The target is a DUF559 domain-containing protein from Planctomycetota.

Target sequence: MQPRKHRIPPEKTAQARSLRRDAPFPERILWRRLRGGQMGGHRFRRQHVVGPYIADFFCPDASLVIELDGLSHEGCHEYDAVRSRYMEDCGLRVVRFSNDEVVQNVDDVVYRIGLEVGLPP

Starting minibinder: EDLKELYDKVIEEIEKRNPEYAERFKKVLEFLYKEAEGNEEIKKELINILKYILKFFEKYPDKKLAEDFIEAAIDFADEVKKEKR

Predicted complex (target, then binder):
Amino acid sequence: MQPRKHRIPPEKTAQARSLRRDAPFPERILWRRLRGGQMGGHRFRRQHVVGPYIADFFCPDASLVIELDGLSHEGCHEYDAVRSRYMEDCGLRVVRFSNDEVVQNVDDVVYRIGLEVGLPP
Amino acid sequence: EDLKELYDKVIEEIEKRNPEYAERFKKVLEFLYKEAEGNEEIKKELINILKYILKFFEKYPDKKLAEDFIEAAIDFADEVKKEKR
Repeated sequence: MQPRKHRIPPEKTAQARSLRRDAPFPERILWRRLRGGQMGGHRFRRQHVVGPYIADFFCPDASLVIELDGLSHEGCHEYDAVRSRYMEDCGLRVVRFSNDEVVQNVDDVVYRIGLEVGLPP
Repeated sequence: EDLKELYDKVIEEIEKRNPEYAERFKKVLEFLYKEAEGNEEIKKELINILKYILKFFEKYPDKKLAEDFIEAAIDFADEVKKEKR
């Protein structure tokens, strides 16, 4: 089986920029805590293109994707599974939080992300 | 869709829930409200902010809004000010 690393085509970069304009407010809350290397020097990017998908947050150093799920959850578990499988096949770990978790207790979300990137408890 | 109705309801609740931050946060929301009349992108973001606030207050009637939420709204207002030059 060949490794499935994909280069980001230019049109996907434009799509990522467009999605950042429409990002829900909980992403703004979490970004405040991830930006500027605040997670022990780990750099995060918003709306990072991974093949046909756009990840909400990406930490290159940890090969980590963070996804925020919307408040109105349709039963699209198949789409989420296909999306996660694709990213995992690219060597990325995917961790998901709900928008409600971010709004209600961003400190807990940040703590759990810190564990994922190797910060001490 | 009714921005004025959402805005008025949120302003009333903020004084009850977050008295320590009420003055600052109301100024931020007032600024965004005025800017939203001239900019559909700002209007959409403000509607989202107000809806999240109301949903939080309805789900947790005895809790105050988190400081991180208020600071994120302030950051959004600062972005709007910088784009205005």

All structures and binding effects here are predictions from scoring modelled interfaces, not measurements.

Q: The starting design is the first template. How does it respond to E45K, F69M and A72G together?

A: The calculation strongly disfavors them. In the template, binder Glu45 on helix 3 forms a salt bridge with target Arg28, while Phe69 and Ala72 on binder helix 4 cover target Phe25 and Ile29. The variant has no reliable pose. Charge reversal, lost nonpolar surface and a helix-loosening glycine could each contribute, but this step cannot separate them.

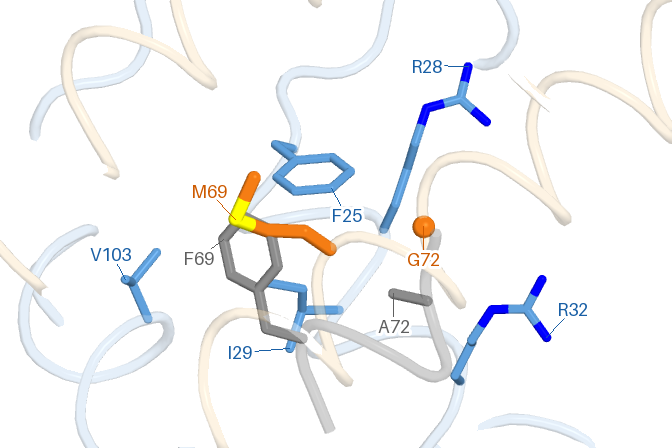
F69M and A72G, with old side chains in gray, new in orange, and target Phe25, Arg28, Ile29, Arg32 and Val103 in blue. Here and below, any dashes link polar atoms that lie close in one sampled model; a bond that most other predictions lack is treated as absent in the text.

Q: What does E67K, a charge reversal on helix 4, do?

A: It is predicted to be beneficial and enters the template. Neither glutamate nor lysine here keeps a steady contact with the target, so the contacts do not explain the gain.

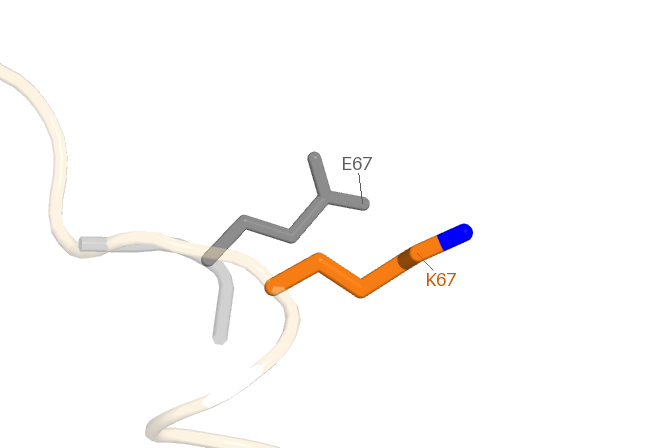
E67K, with no target residue near enough to draw.

Q: How does the larger ring of F69W fare?

A: It is predicted to be neutral, and the template keeps Phe69. Both rings lie against target Phe25, Ile29 and Val103, and tryptophan adds a hydrogen bond to the Val103 backbone. Changes elsewhere may cancel out: binder Glu45 and Asn48 gain contacts, while binder Phe56 and Ala73 lose theirs.

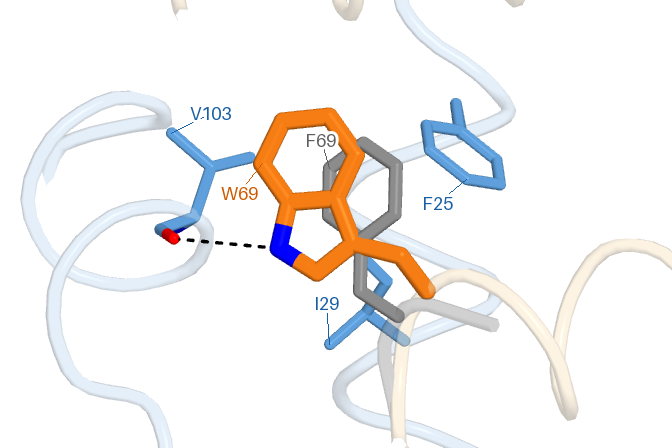
F69W beside target Phe25, Ile29 and Val103.

Q: E79D shortens an acid on helix 4. What follows?

A: Predicted binding is weaker, so the edit is dropped. Either acid forms a salt bridge with target Arg28. The shorter one may do so with poorer geometry, though the contacts show no difference.

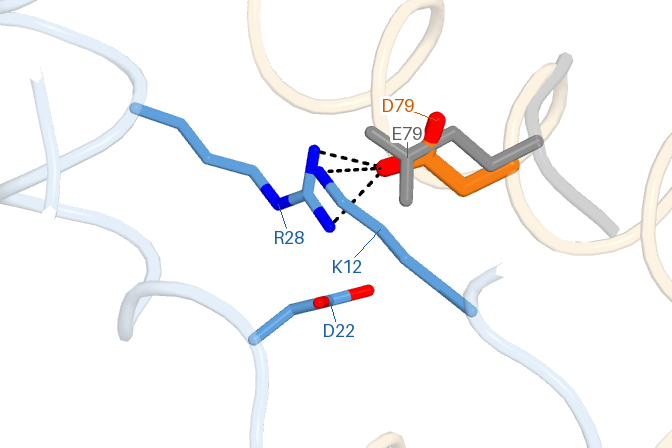
E79D with target Lys12, Asp22 and Arg28, the old binder overlaid on the new pose.

Q: What happens when Y52V, E71Q and F76D are combined?

A: The variant is far inferior by the score and is discarded. In the template, binder Tyr52 on helix 3 meets target Pro26 and Val103, while binder Glu71 and Phe76 on helix 4 rest against target Arg32 and Arg28, respectively. The variant cannot be placed with confidence. Losing two aromatic surfaces is a plausible cause, but no edit is isolated.

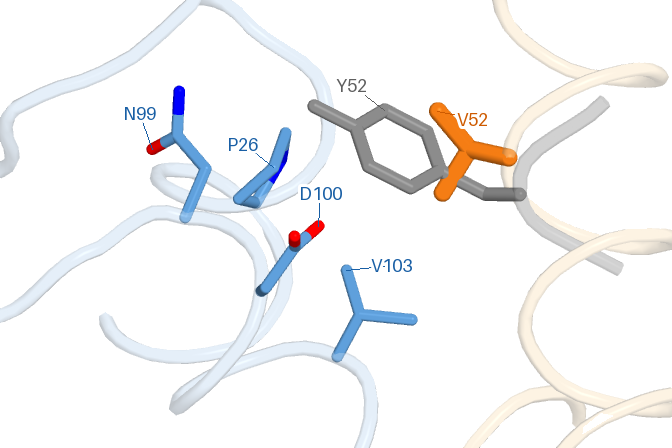
Y52V with target Pro26, Asn99, Asp100 and Val103, the variant overlaid on the earlier pose.

Q: D68E lengthens an acid on helix 4. What is the effect?

A: It is predicted to be strongly deleterious, and Asp68 stays. This binder aspartate pairs with target Arg33 and touches target Val106, close to Asp107. Glutamate keeps the salt bridge but leaves Val106, and binder Lys55 loses its bridge to target Asp100. The site appears to depend on fit as well as charge.

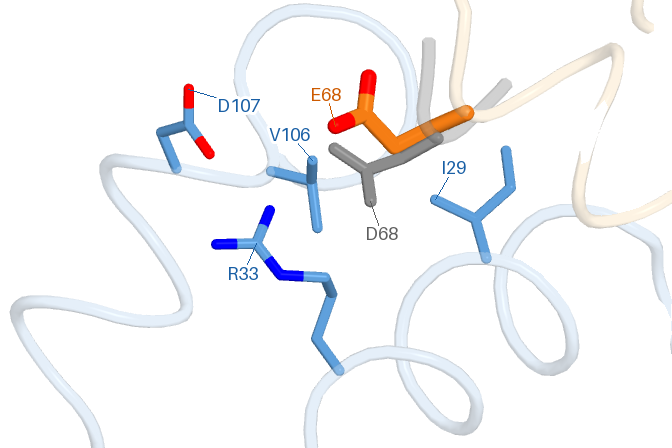
D68E among target Ile29, Arg33, Val106 and Asp107.

Q: How does E71R compare with the template?

A: It is predicted to bind worse and is not kept. Binder residue 71 lies along target Arg32 in both designs, but arginine brings two positive charges together, which probably accounts for the loss.

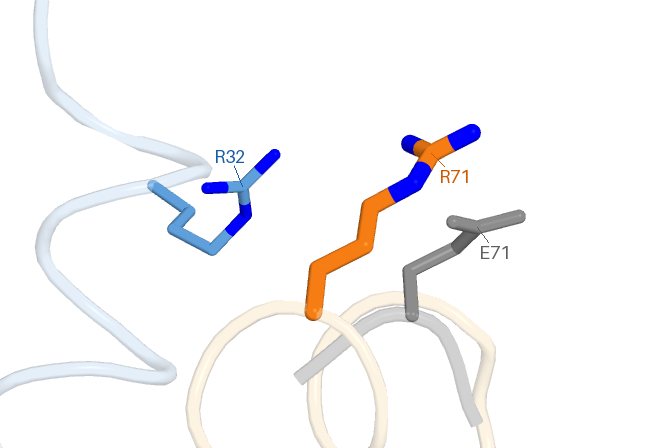
E71R next to target Arg32.

Q: E41N removes a charge from helix 3. How is it judged?

A: The calculation disfavors it, so Glu41 remains. In the template, this binder acid sits near the similarly charged target Asp22, whereas asparagine has no lasting contact. Binder Ala73 also leaves target Phe25, and binder Phe56 reaches target Val103. Removing a repulsion would ordinarily help, and these shifts offer no clear explanation.

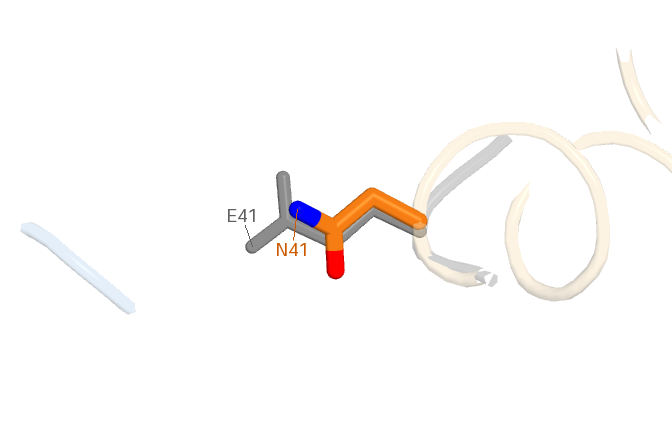
E41N, the old binder overlaid on the new pose, with no target residue in range.

Q: What comes of reversing the charge at position 79 with E79R?

A: Predicted binding is much weaker, and the template stands. Binder Arg79 finds a salt bridge with target Asp22, but now faces target Arg28 as a like charge instead of pairing with it. Binder Asp75 also loses its bridge to target Arg35. The new pairing apparently cannot repay those losses.

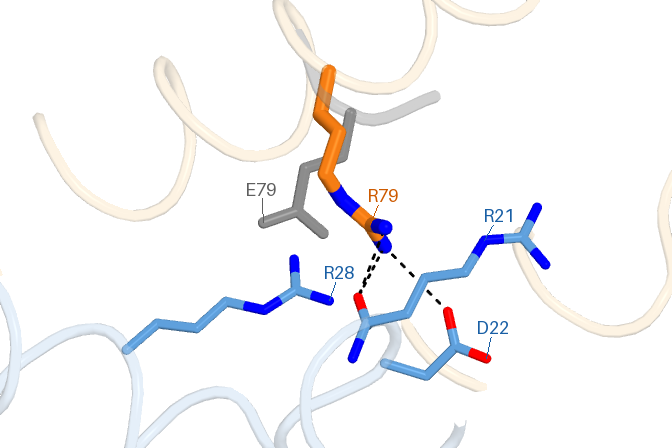
E79R near target Arg21, Asp22 and Arg28.

Q: This step combines F56N on helix 3 with F69W and A72T on helix 4. What is the result?

A: The calculation favors the set, and all three join the template. Where binder Phe56 leaned on target Gln104, asparagine hydrogen-bonds to it and touches target Val103. Binder Trp69 keeps target Phe25 and Val103, gives up Ile29 and bonds to the Val103 backbone. Binder Thr72 retains alanine's contacts with target Phe25, Arg28 and Ile29.

Nearby, binder Tyr52 and Ile53 settle against target Phe25 as binder Ala73 leaves it, and binder Lys63 bonds to the backbone of target Gln104. Since F69W alone is neutral, the gain presumably needs at least one of the other edits.

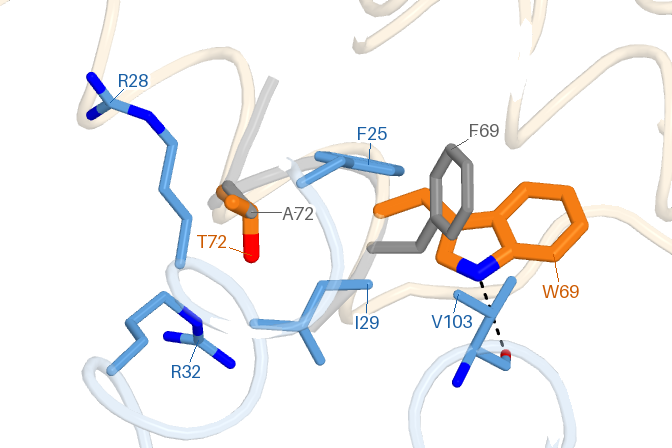
A72T and F69W with target Phe25, Arg28, Ile29, Arg32 and Val103.

Q: What does the smaller ring of Y52H change?

A: Predicted binding is about the same, so Tyr52 is retained. Histidine still covers target Phe25 and Pro26, and trades tyrosine's hydrogen bond to target Asn99 for contact with Val103. A ring against this patch may matter more than that bond.

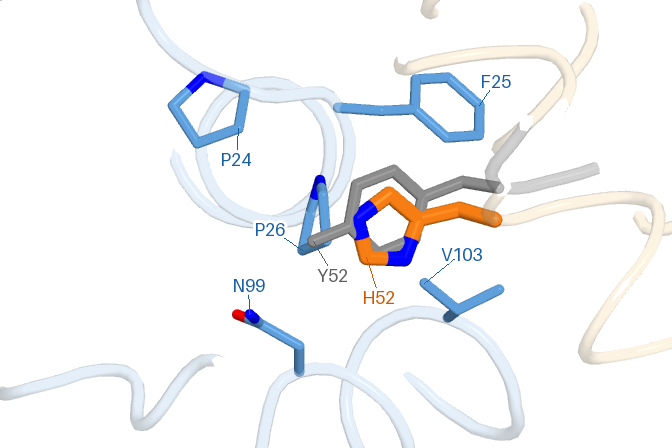
Y52H facing target Pro24, Phe25, Pro26, Asn99 and Val103.

Q: How does Y60L, in the loop between helices 3 and 4, fare?

A: It is level by the score and is not adopted. Leucine gives up tyrosine's contact with target Gln104, and binder Lys59 and Lys63 lose their partners too. However, binder Lys64 pairs with target Asp107 and binder Leu65 reaches target Gln104, suggesting that this region can compensate.

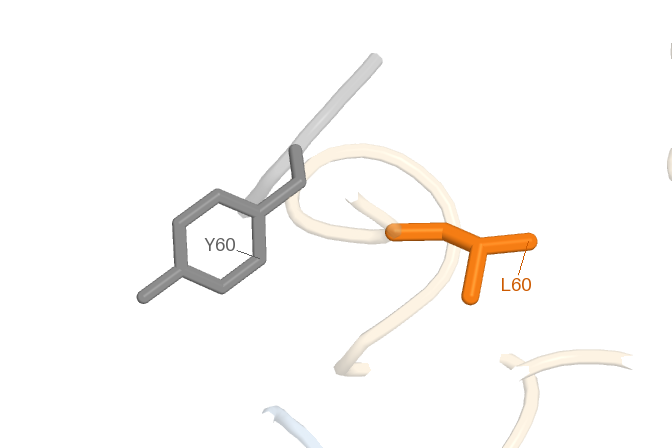
Y60L, the old binder overlaid on the new pose, with no target residue close enough to show.

Q: E45Q turns an acid on helix 3 into an amide. What happens?

A: The variant is predicted to bind better and becomes the template. Binder Glu45 bridges to target Arg28 but also presses against the negative target Asp22. Glutamine hydrogen-bonds to both Arg28 and the Asp22 backbone. A neutral amide probably suits this mixed-charge site because it keeps polar contacts without the repulsion.

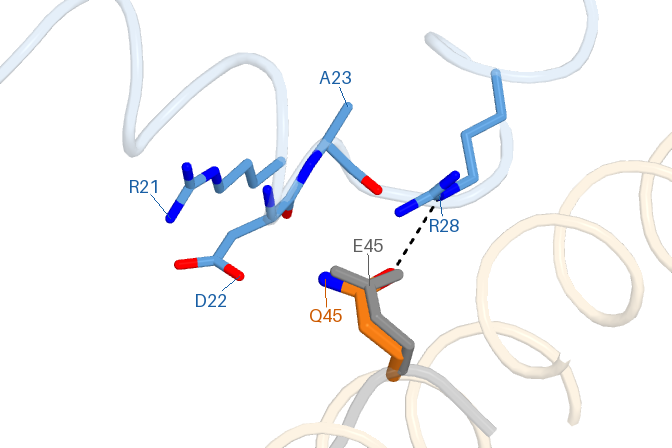
E45Q beside target Arg21, Asp22, Ala23 and Arg28.

Q: What is the effect of a small polar side chain at position 41, as in E41S?

A: The edit is predicted to be neutral and is left out. Serine only grazes target Asp22 and removes the like charge beside it. As with asparagine, relieving that apparent repulsion brings no gain.

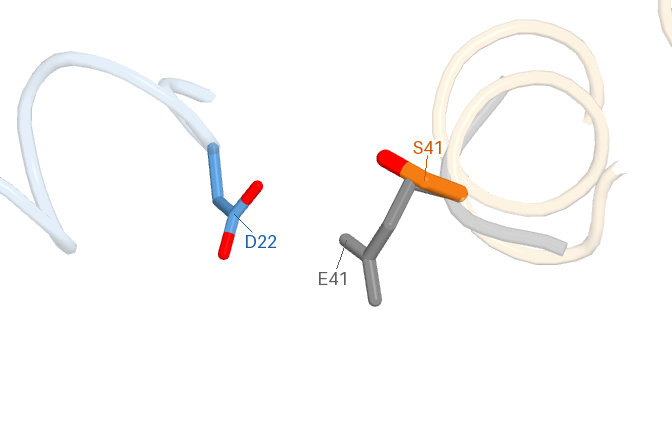
E41S near target Asp22.

Q: How does the template respond to D68G?

A: The edit is heavily disfavored by the calculation and is rejected. Binder Asp68 now bridges target Arg32 and Arg33 and touches Val106, all of which glycine forfeits. Binder Glu71 picks up target Arg32, but binder Tyr52 leaves target Asn99 and binder Ile53 leaves target Phe25. Together with D68E, this suggests that aspartate fits here particularly well.

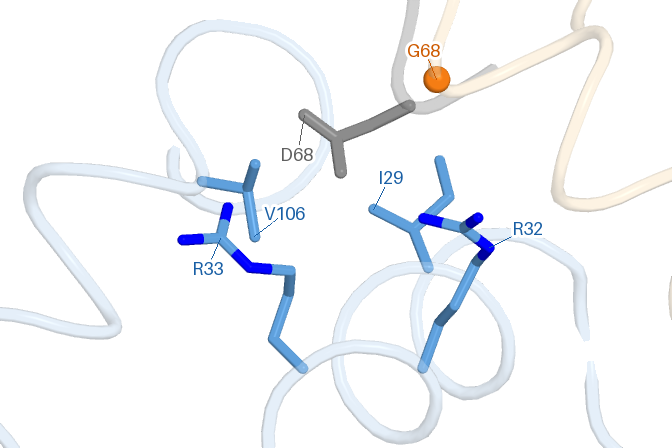
D68G with target Ile29, Arg32, Arg33 and Val106.

Q: K59L makes a late position on helix 3 nonpolar. What follows?

A: Predicted binding hardly changes, and Lys59 stays. Its salt bridge with target Asp100 disappears and leucine makes no replacement contact, so that bridge seems to contribute little, as is common when water competes for the charges.

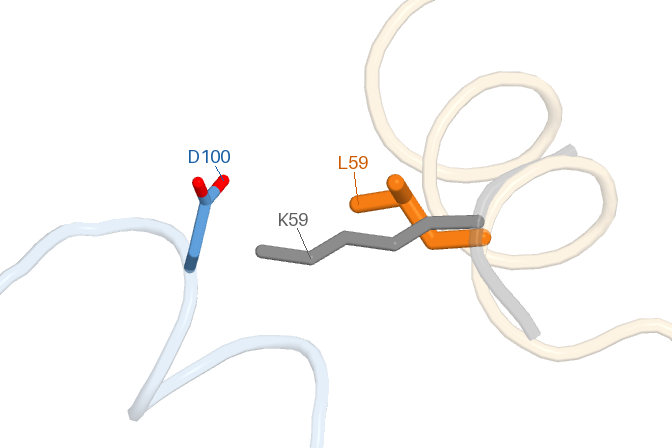
K59L near target Asp100.

Q: What does F31Y on helix 2 do?

A: The calculation is indifferent, so the template is unchanged. Neither ring holds a contact with the target, which is consistent with the added hydroxyl having little effect.

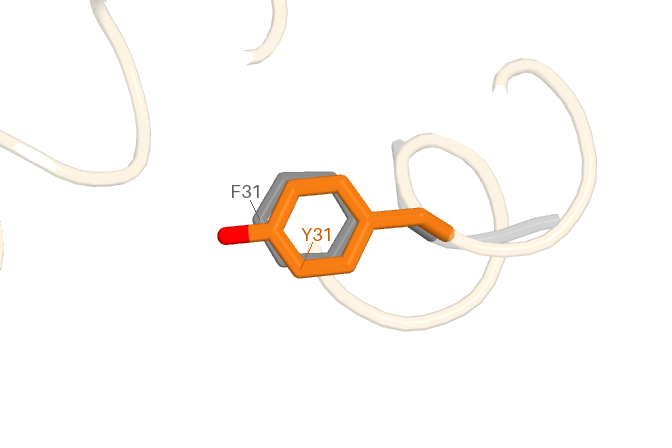
F31Y, with no target residue within drawing range.

Q: How do I49F, K63Y and E71R fare together?

A: The variant is predicted to bind far worse and is set aside. In the template, Ile49 on binder helix 3 touches target Phe25, Lys63 in the binder loop bonds to the backbone of target Gln104, and binder Glu71 lies along target Arg32. No dependable pose emerges for the variant. E71R alone is disfavored on an earlier template, but each edit's share here is unknown.

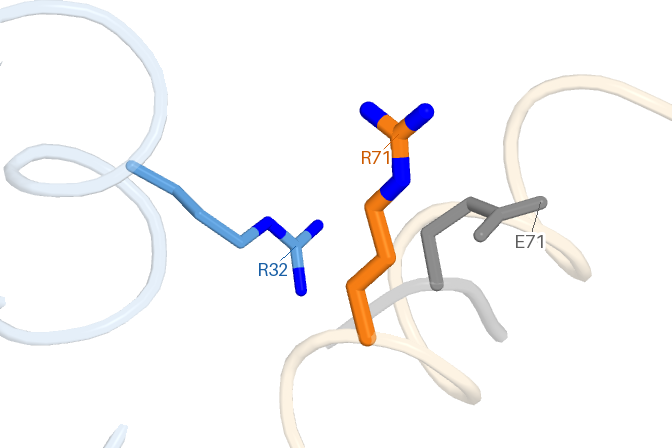
E71R beside target Arg32.

Q: I53Q puts a polar side chain on helix 3. What is the outcome?

A: It is greatly inferior by the score, and Ile53 is kept. Isoleucine sits against target Phe25, whereas glutamine finds no stable partner. Binder Tyr52 also loses that ring, and binder Asn48 loses target Pro24. The amide likely disrupts the nonpolar cluster around Phe25.

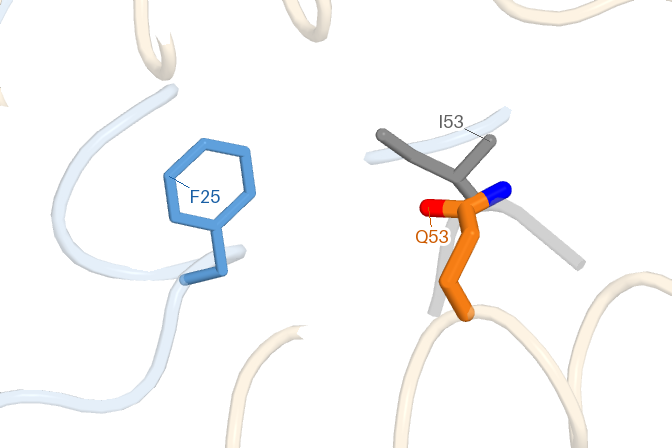
I53Q next to target Phe25.

The best design carries E45Q, F56N, E67K, F69W and A72T. It has a confidently modelled interface and is predicted to bind far better than the start.

Final sequence: EDLKELYDKVIEEIEKRNPEYAERFKKVLEFLYKEAEGNEEIKKQLINILKYILKNFEKYPDKKLAKDWIETAIDFADEVKKEKR

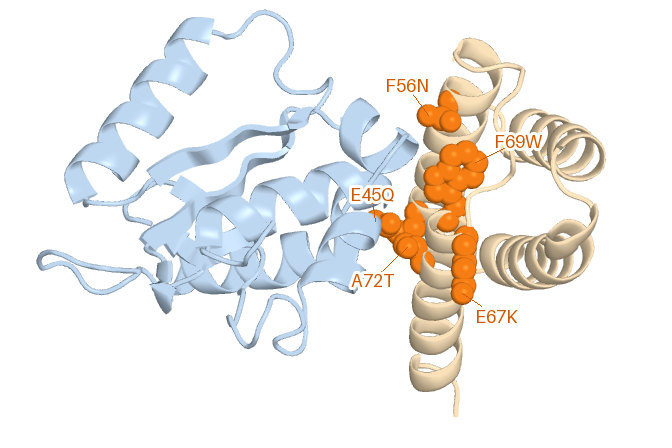
The final complex, with the target in pale blue, the binder in pale orange and side chains that differ from the start as orange spheres.

The predictions favor a binder whose helices 3 and 4 cover target Phe25, Pro26, Ile29 and Val103 with largely nonpolar surface. Binder Ile49 and Ile53, rings at 52 and 69, and a compact residue at 72 supply it, with the clearest single-edit support for Ile53. Around that patch, they favor acids of the right length facing the target's arginines: aspartate at binder 68 for Arg32 and Arg33, and glutamate at binder 79 for Arg28. Glutamine is preferred at binder 45, between target Asp22 and Arg28. Binder Asn56, Trp69 and Thr72 are favored as a set, and Lys67 for reasons the contacts do not reveal.

The calculations argue against arginine at binder 71 or 79, resizing the acids at 68 and 79, glycine at 68, glutamine at 53 and asparagine at 41. Binder positions 59 and 60 appear more forgiving, as each accepts leucine with little change in predicted binding.